The target is Maturase K from Rotaria.

Target sequence: MSYLYPYEWKCYNKITNNFPDGLFKCVYEVSLFDERPFEHEFFLQIAQSFPFMKKLTITNRNAQMNKRRRKSKSDDENLSIINYYHLTELRFFRAHENYLEEFLLHTKTCLLNNVYLFVDRELLEKVTDNFTRDVTRFNCSKIIYCYSKYNVQFEKHIKDYFFHRDMRSWFT

Starting minibinder sequence: PPILRGEPPGSNSKTGVTLRFPNGENISEEDREKLKEFFREQGFSEEFIEAFERASKSDLPDFSVLLNFPHN

This is the structural model for those sequences.
Amino acid sequence: MSYLYPYEWKCYNKITNNFPDGLFKCVYEVSLFDERPFEHEFFLQIAQSFPFMKKLTITNRNAQMNKRRRKSKSDDENLSIINYYHLTELRFFRAHENYLEEFLLHTKTCLLNNVYLFVDRELLEKVTDNFTRDVTRFNCSKIIYCYSKYNVQFEKHIKDYFFHRDMRSWFT
Amino acid sequence: PPILRGEPPGSNSKTGVTLRFPNGENISEEDREKLKEFFREQGFSEEFIEAFERASKSDLPDFSVLLNFPHN
């Protein structure tokens, strides 16, 4: 069963390859849903296709396929840091931790604005190692965490992990 | 806001990309024609493309386009 290469990549490549100046300059919200993994290079194509995107929603339960890349990364392969110049809202629904990590690692993503992040606390805790991990700290300092539970109180060190504003309930 | 739904022939709607566009004042004629050509290349119906053009030229509030790509 060929679910992957010829059709799916052709569609995504047409978005970026035919219109390198950002065919979708006027698009400000993008929602991505797939059962197939979104790799780092796909997010590069998204950022290039939607340069003025303000809101991004990601739904994908399947892990990124890092197995071959982890062992076959060569000196010629460089992971570009993906810049999101206008992104202000990022939502994860039914999403594998790899996708949250894609955005929280400053080695993979540069956030140019403060970003409202909507994600389950359990996933955020896992990716940040309970709000102690340093490699996610830099991007989290630009993030306003929007949590899903009512009347949650956060310890000072957790509040200090995020941008210097009140954390927000999804219900406000 | 209105949602335009378009699917290429043979899609099974298990992959979705939803794009939200501003009102028509913020979509240039050049971008509109490029988007229409892109939709034709993907196999979207002329009915969908006409609906997109009308929504993109209207004074209506922002509109959304749902793109469902088949996995095959």
């Amino acid at each position: 069963m060929s679910y992957l290469y010829p059709y799916e990549w052709k569609c995504y490549n047409k978005i970026t390859n035919n219109f390198p100046d950002g065919l979708f300059k006027c698009v400000y919200e993008v929602s991505l849903f797939d059962e197939r993994p979104f790799e780092h290079e796909f997010f590069l194509q998204i950022a290039q296709s939607f340069p003025f995107m303000k809101k991004l929603t990601i739904t994908n339960r399947n892990a990124q396929m890092n197995k071959r890349r982890r062992k076959s990364k060569s000196d010629d392969e460089n992971l570009s840091i993906i810049n999101y110049y206008h992104l202000t809202e990022l939502r994860f629904f039914r999403a594998h931790e790899n996708y949250l990590e894609e955005f929280l690692l400053h080695t993979k993503t540069c956030l140019l604005n403060n970003v409202y992040l909507f994600v389950d606390r359990e996933l955020l805790e896992k990716v940040t190692d309970n709000f102690t991990r340093d490699v996610t700290r830099f991007n989290c300092s630009k993030i306003i965490y929007c949590y899903s539970k009512y009347n949650v109180q956060f310890e000072k060190h957790i509040k200090d992990y995020f941008f210097h504003r009140d954390m927000r309930s999804w219900f406000t | 806001p209105p949602i335009l739904r378009g699917e290429p022939p043979g899609s099974n709607s298990k992959t979705g990309v939803t794009l939200r566009f501003p009102n028509g004042e913020n979509i240039s004629e050049e971008d509109r024609e490029k988007l229409k050509e892109f939709f034709r290349e993907q196999g979207f119906s002329e009915e969908f493309i006409e609906a997109f053009e009308r929504a993109s030229k209207s004074d209506l509030p922002d509109f959304s386009v749902l793109l469902n790509f088949p996995h095959n």

Every structure and binding change described here is a computer prediction, not a laboratory observation.

## Variant 1: F21M

What does the binder mutation F21M do to complex formation? It is predicted to disfavor it strongly. In the parent, meaning the best design so far, F21 sits on strand 2 against target F24, C26 and V27. Flexible methionine probably fills that space less well than a flat ring.

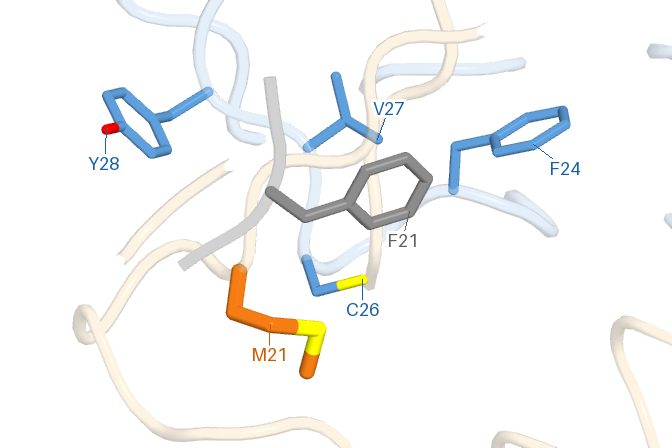
F21M laid onto the parent's pose near target F24, C26 and V27, with the old side chain gray, the new one orange and target residues blue. Throughout, dashed lines are the polar contacts of just the one model drawn; the text goes by what most predictions agree on, which may be fewer bonds.

## Variant 2: L19F, F38D, D62N

Should L19F with F38D and D62N be avoided? Yes, predicted binding drops sharply. Binder L19 nestles among target F24, V27, V30 and F50, F38 meets target F19, L23 and F24, and D62 hydrogen-bonds to target Y28. Crowding at 19 or a charge in oily surroundings at 38 could be responsible, but the effects cannot be separated.

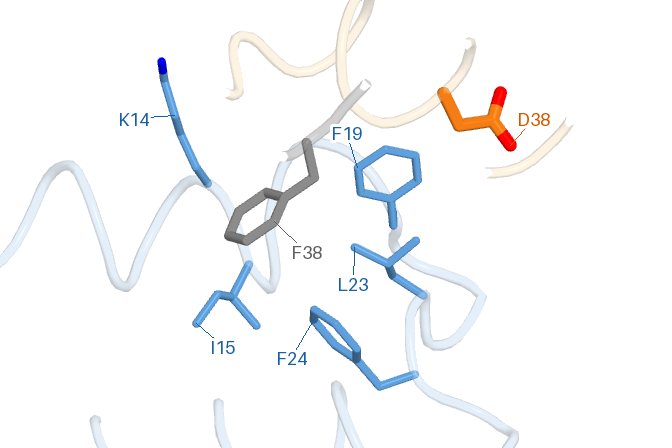
F38D overlaid on the parent's pose, near target F19, L23 and F24.

## Variant 3: F21I

Would I regret ordering F21I? Probably: modelled binding gets worse, though less drastically than with methionine. No reliable bound structure emerges. With both nonaromatic replacements falling short, the patch around target C26 and V27 seems to want a ring's shape as well as its hydrophobicity.

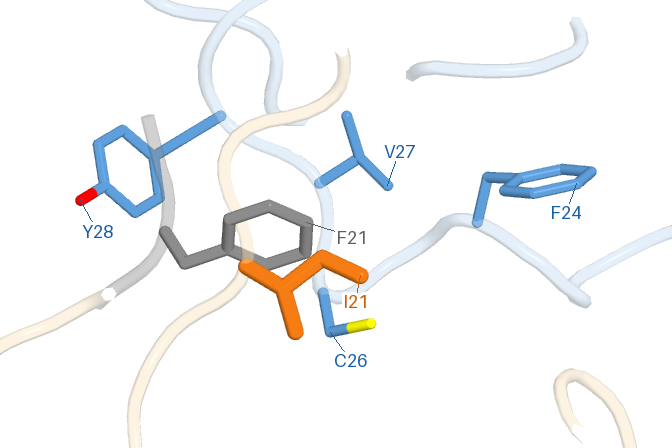
F21I beside target F24, C26, V27 and Y28.

## Variant 4: F38L, F69M

Is F38L plus F69M bad news? Yes, predicted binding suffers. The binder gives up one ring on helix 1, facing target F19, L23 and F24, and another on strand 3, touching target C11. The replacements may cover less surface, though either could account for the loss.

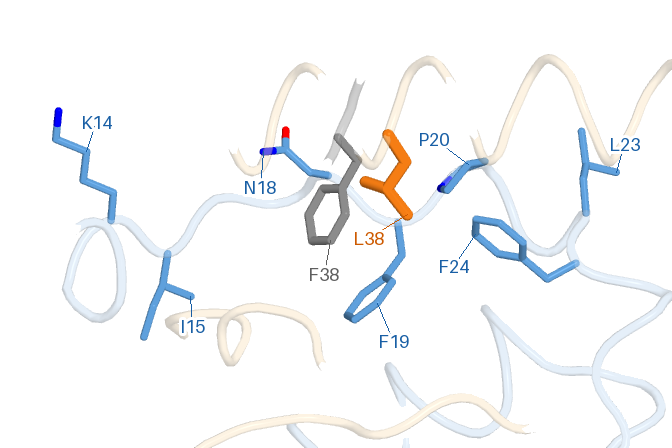
F38L near target F19, P20, L23 and F24.

## Variant 5: G16I

Suppose G16I is introduced: does binding drop? No, it is predicted to rise greatly, and this variant becomes the parent. Binder G16 holds target F33 only through a backbone hydrogen bond. Isoleucine keeps that bond and adds a side chain against F33, and its branched shape probably steadies the strand too. The gain comes even though the binder shifts and its R20 loses a salt bridge to target E29.

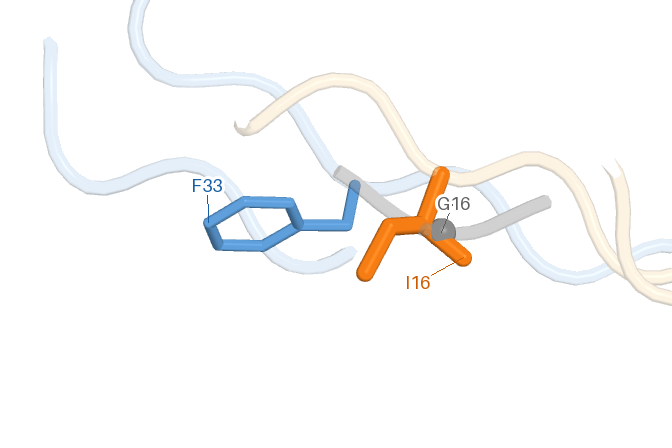
G16I beside target F33.

## Variant 6: L19A, R20W

How do L19A and R20W affect complex formation? It is predicted to be heavily disfavored. Alanine likely leaves a cavity where binder L19 meets target F24, V27, V30 and F50. Bulky tryptophan may also fit poorly where arginine lies along target Y28 and E29.

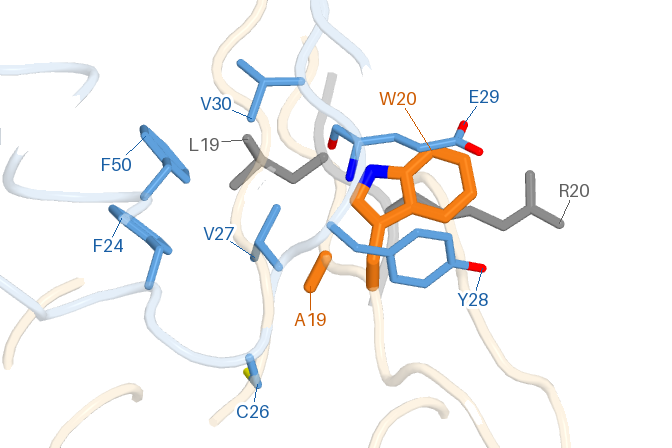
L19A and R20W overlaid on the parent's pose, near target F24, Y28, E29 and F50.

## Variant 7: V17S

Is V17S one to avoid? Yes, computed binding falls steeply. Binder V17 rests against target L32, and with serine there is no dependable placement on the target. A small polar residue plausibly sacrifices both the hydrophobic contact and valine's preference for a strand.

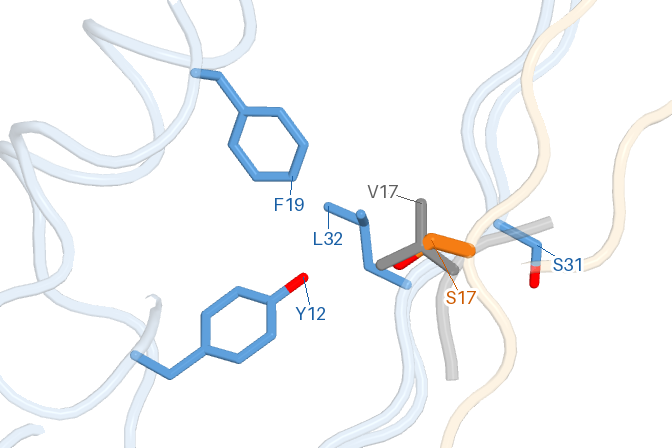
V17S overlaid on the parent's pose, near target F19, S31 and L32.

## Variant 8: K14R, I16G

Would ordering K14R with I16G be cause for regret? Probably, since predicted binding weakens. Binder R14 gains a salt bridge to target E35, and R20 regains its bridge to target E29, but glycine gives up the packing against target F33. Given variant 5, that packing appears to be worth more than the charge pairs.

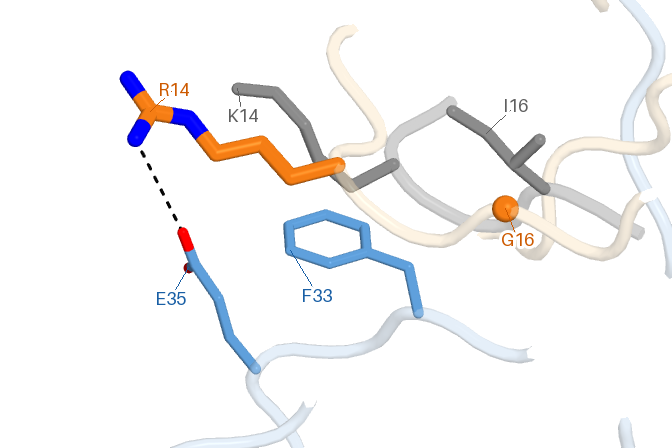
K14R and I16G with target F33 and E35.

## Variant 9: K34E, L35I

Honestly, do K34E and L35I spell trouble? No, predicted binding improves, and both helix 1 mutations join the parent. Binder position 34 only grazes target L23 with either charge. I35 keeps leucine's contact with target F24 but loses L23, and as the binder shifts, its F69 leaves target C11. These contacts do not explain the gain.

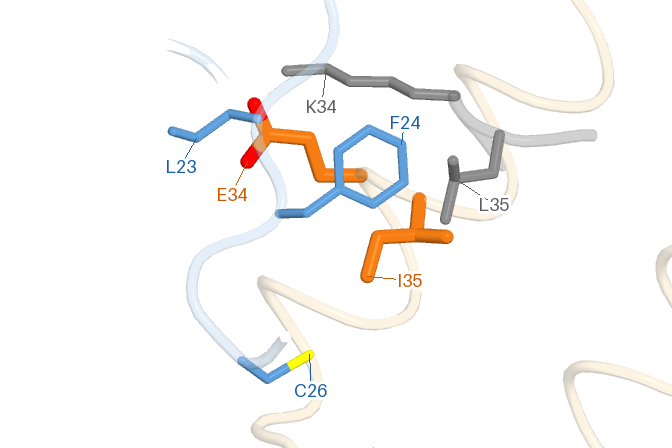
K34E and L35I near target L23, F24 and C26.

## Variant 10: L19I, Q42W

If L19I and Q42W go in, is binding expected to drop? Yes, a large drop is predicted. Isoleucine branches closer to the backbone than leucine and may misfit the pocket of target F24, V27, V30 and F50. However, tryptophan also adds bulk where binder Q42 merely brushes target C11 and Y12, so the cause stays open.

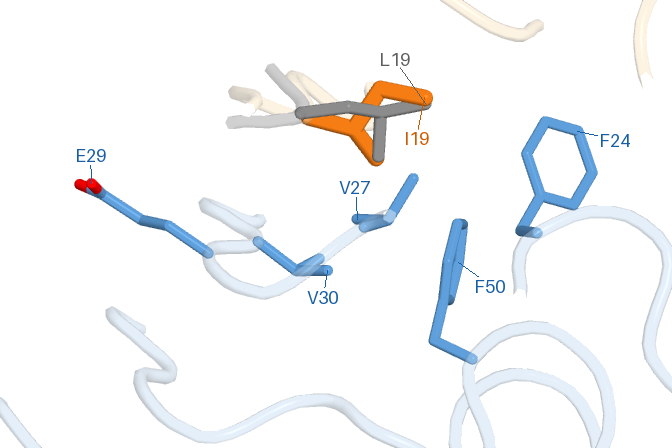
L19I among target F24, V27, V30 and F50.

## Variant 11: H71Y

What happens to complex formation with H71Y? It is predicted to stay about level, so the parent is retained. In the binder's tail, tyrosine preserves histidine's hydrogen bond to target D34 and its contact with target R36. One polar ring seems to stand in for another, and extra packing here and elsewhere brings no clear benefit.

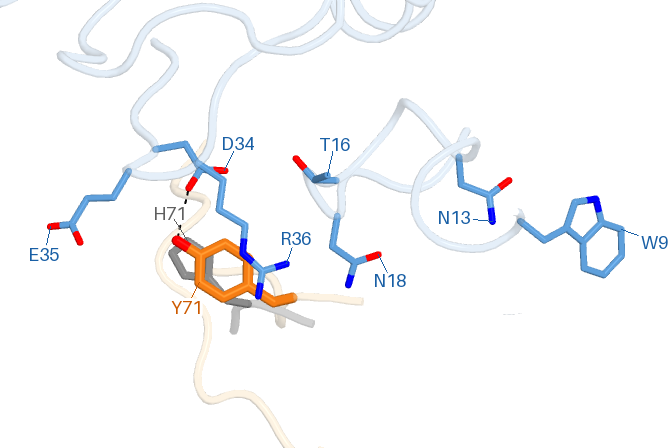
H71Y near target N18, D34 and R36.

## Variant 12: H71F

Should we steer clear of H71F? Yes, modelled binding declines. Phenylalanine leaves target D34 and R36 and settles against target N18, while binder V17 and F69 pick up target F19. Histidine and tyrosine can both hydrogen-bond through their side chains, so losing that ability is the likely cost.

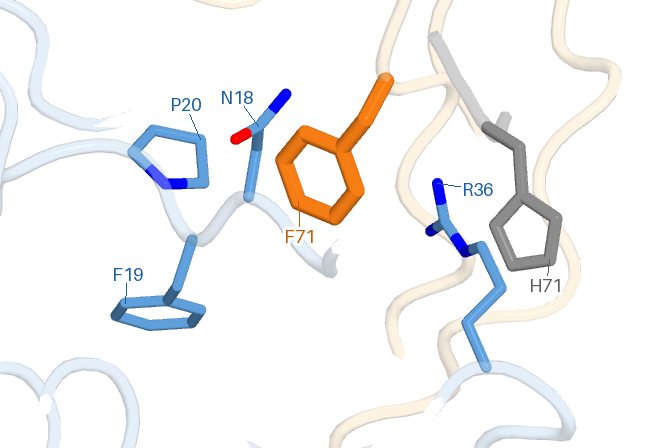
H71F near target N18, F19 and R36, with the parent laid onto the variant's pose.

## Variant 13: I16Y, R20Y, F21M

Would I be sorry to order I16Y, R20Y and F21M together? Very likely, as predicted binding is far worse. All three alter strand 2, where I16 meets target F33, R20 meets target Y28 and E29, and F21 meets target F24, C26 and V27. F21M is damaging alone in variant 1 and could suffice here, leaving the tyrosines' effects unknown.

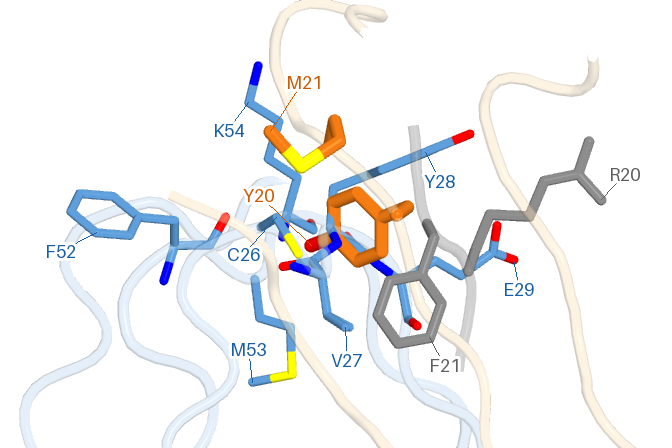
R20Y and F21M overlaid on the parent's pose, near target C26, V27, Y28 and E29.

## Variant 14: D31T, P70F

Are D31T and P70F bad news for binding? No, the prediction is roughly neutral, and the parent stays. Binder D31 loses its salt bridge to target K25, and position 70 loses its contact with target Y12. Neither interaction looks essential, although the accompanying shift of the binder may compensate.

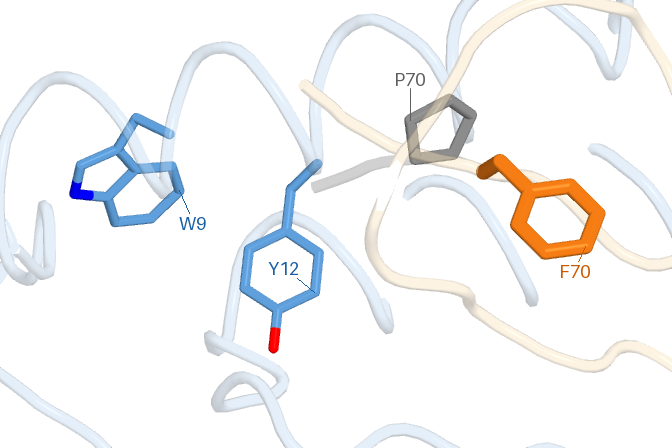
P70F with target W9 and Y12.

## Variant 15: K14Q, S64I, L66E

Assume K14Q, S64I and L66E are introduced: does binding fall? No, it is predicted to rise, and all three carry forward. Binder position 14 still only skims target F33 and D34, while 64 and 66, on strand 3, make no lasting target contact before or after.

The benefit may be indirect. The binder resettles so that T15 hydrogen-bonds to the backbone of target N18, V17 reaches target F19 and F38 reaches target D21, while R20 loses a hydrogen bond to target Y28. No single mutation can take the credit.

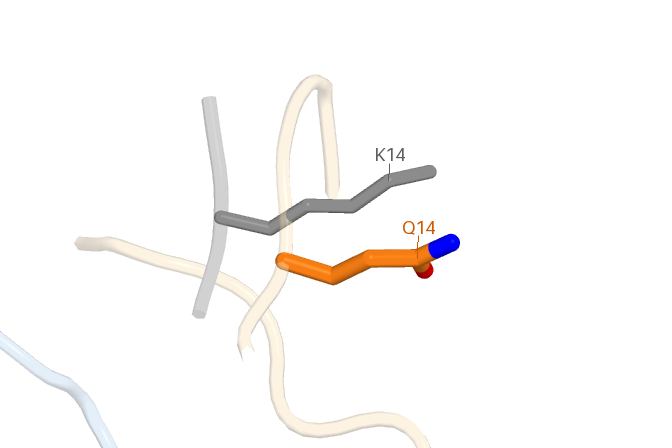
K14Q, with no target residue close enough to draw.

## Variant 16: I16M, I35V, F38Q

How does complex formation respond to I16M, I35V and F38Q? It is predicted to be disfavored. Binder M16 still meets target F33, and V35 still meets target F24, but Q38 loses the ring's contacts with target P20 and D21. Binder L19 also slips off target F24, and D31 stops resting against target K25. The smaller, polar glutamine is a reasonable suspect, though it is not tested alone.

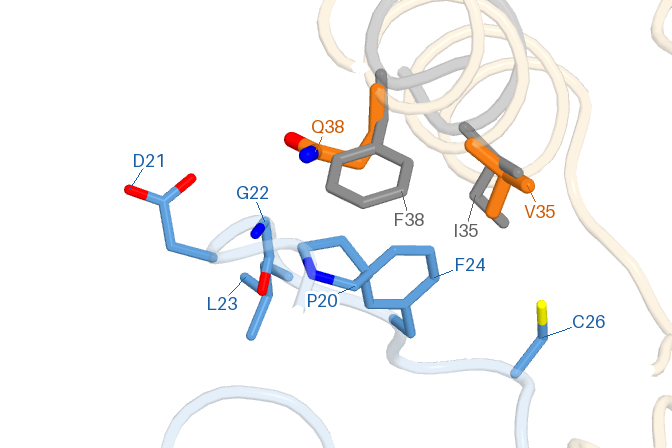
F38Q and I35V near target P20, D21, G22 and F24.

## What this target wants

The best design overall is variant 15, which carries K14Q, G16I, K34E, L35I, S64I and L66E. It is predicted to bind far better than the starting design, with a confidently modelled interface.

Its sequence: PPILRGEPPGSNSQTIVTLRFPNGENISEEDREEIKEFFREQGFSEEFIEAFERASKSDLPDFIVELNFPHN

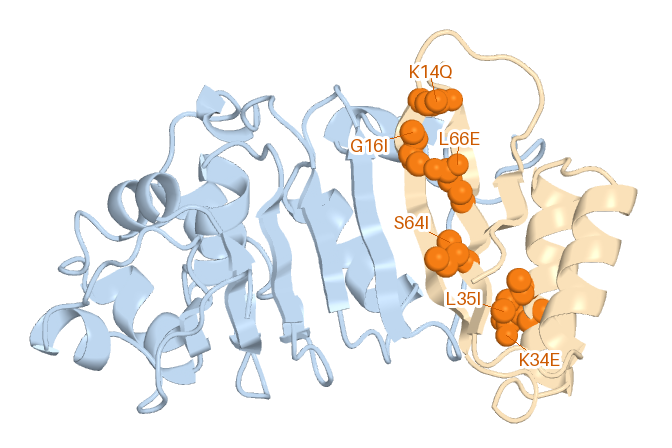
The whole final complex, with the target pale blue, the binder pale orange and side chains that differ from the start as orange spheres.

The predictions favor a binder strand that pairs its backbone with the target strand running from Y28 to F33 and backs that up with well-fitted hydrophobic side chains. Isoleucine at binder position 16, against target F33, is the clearest single gain. Valine suits 17, beside target L32, and phenylalanine suits 21, over target C26 and V27. Leucine looks best kept at 19, in the pocket by target F24 and F50, although it is only ever changed alongside other residues.

On the binder's helix, the favored arrangement has I35 and F38 covering the target loop around F24, again on evidence from combined mutations. At binder position 71, the predictions prefer a ring that can hydrogen-bond to target D34, either histidine or tyrosine.

They argue against glycine at binder position 16, serine at 17, methionine or isoleucine at 21 and phenylalanine at 71, and more tentatively against smaller or polar residues at 38. Salt bridges come and go without tracking predicted binding, so strand pairing and hydrophobic fit appear to be the things to secure first.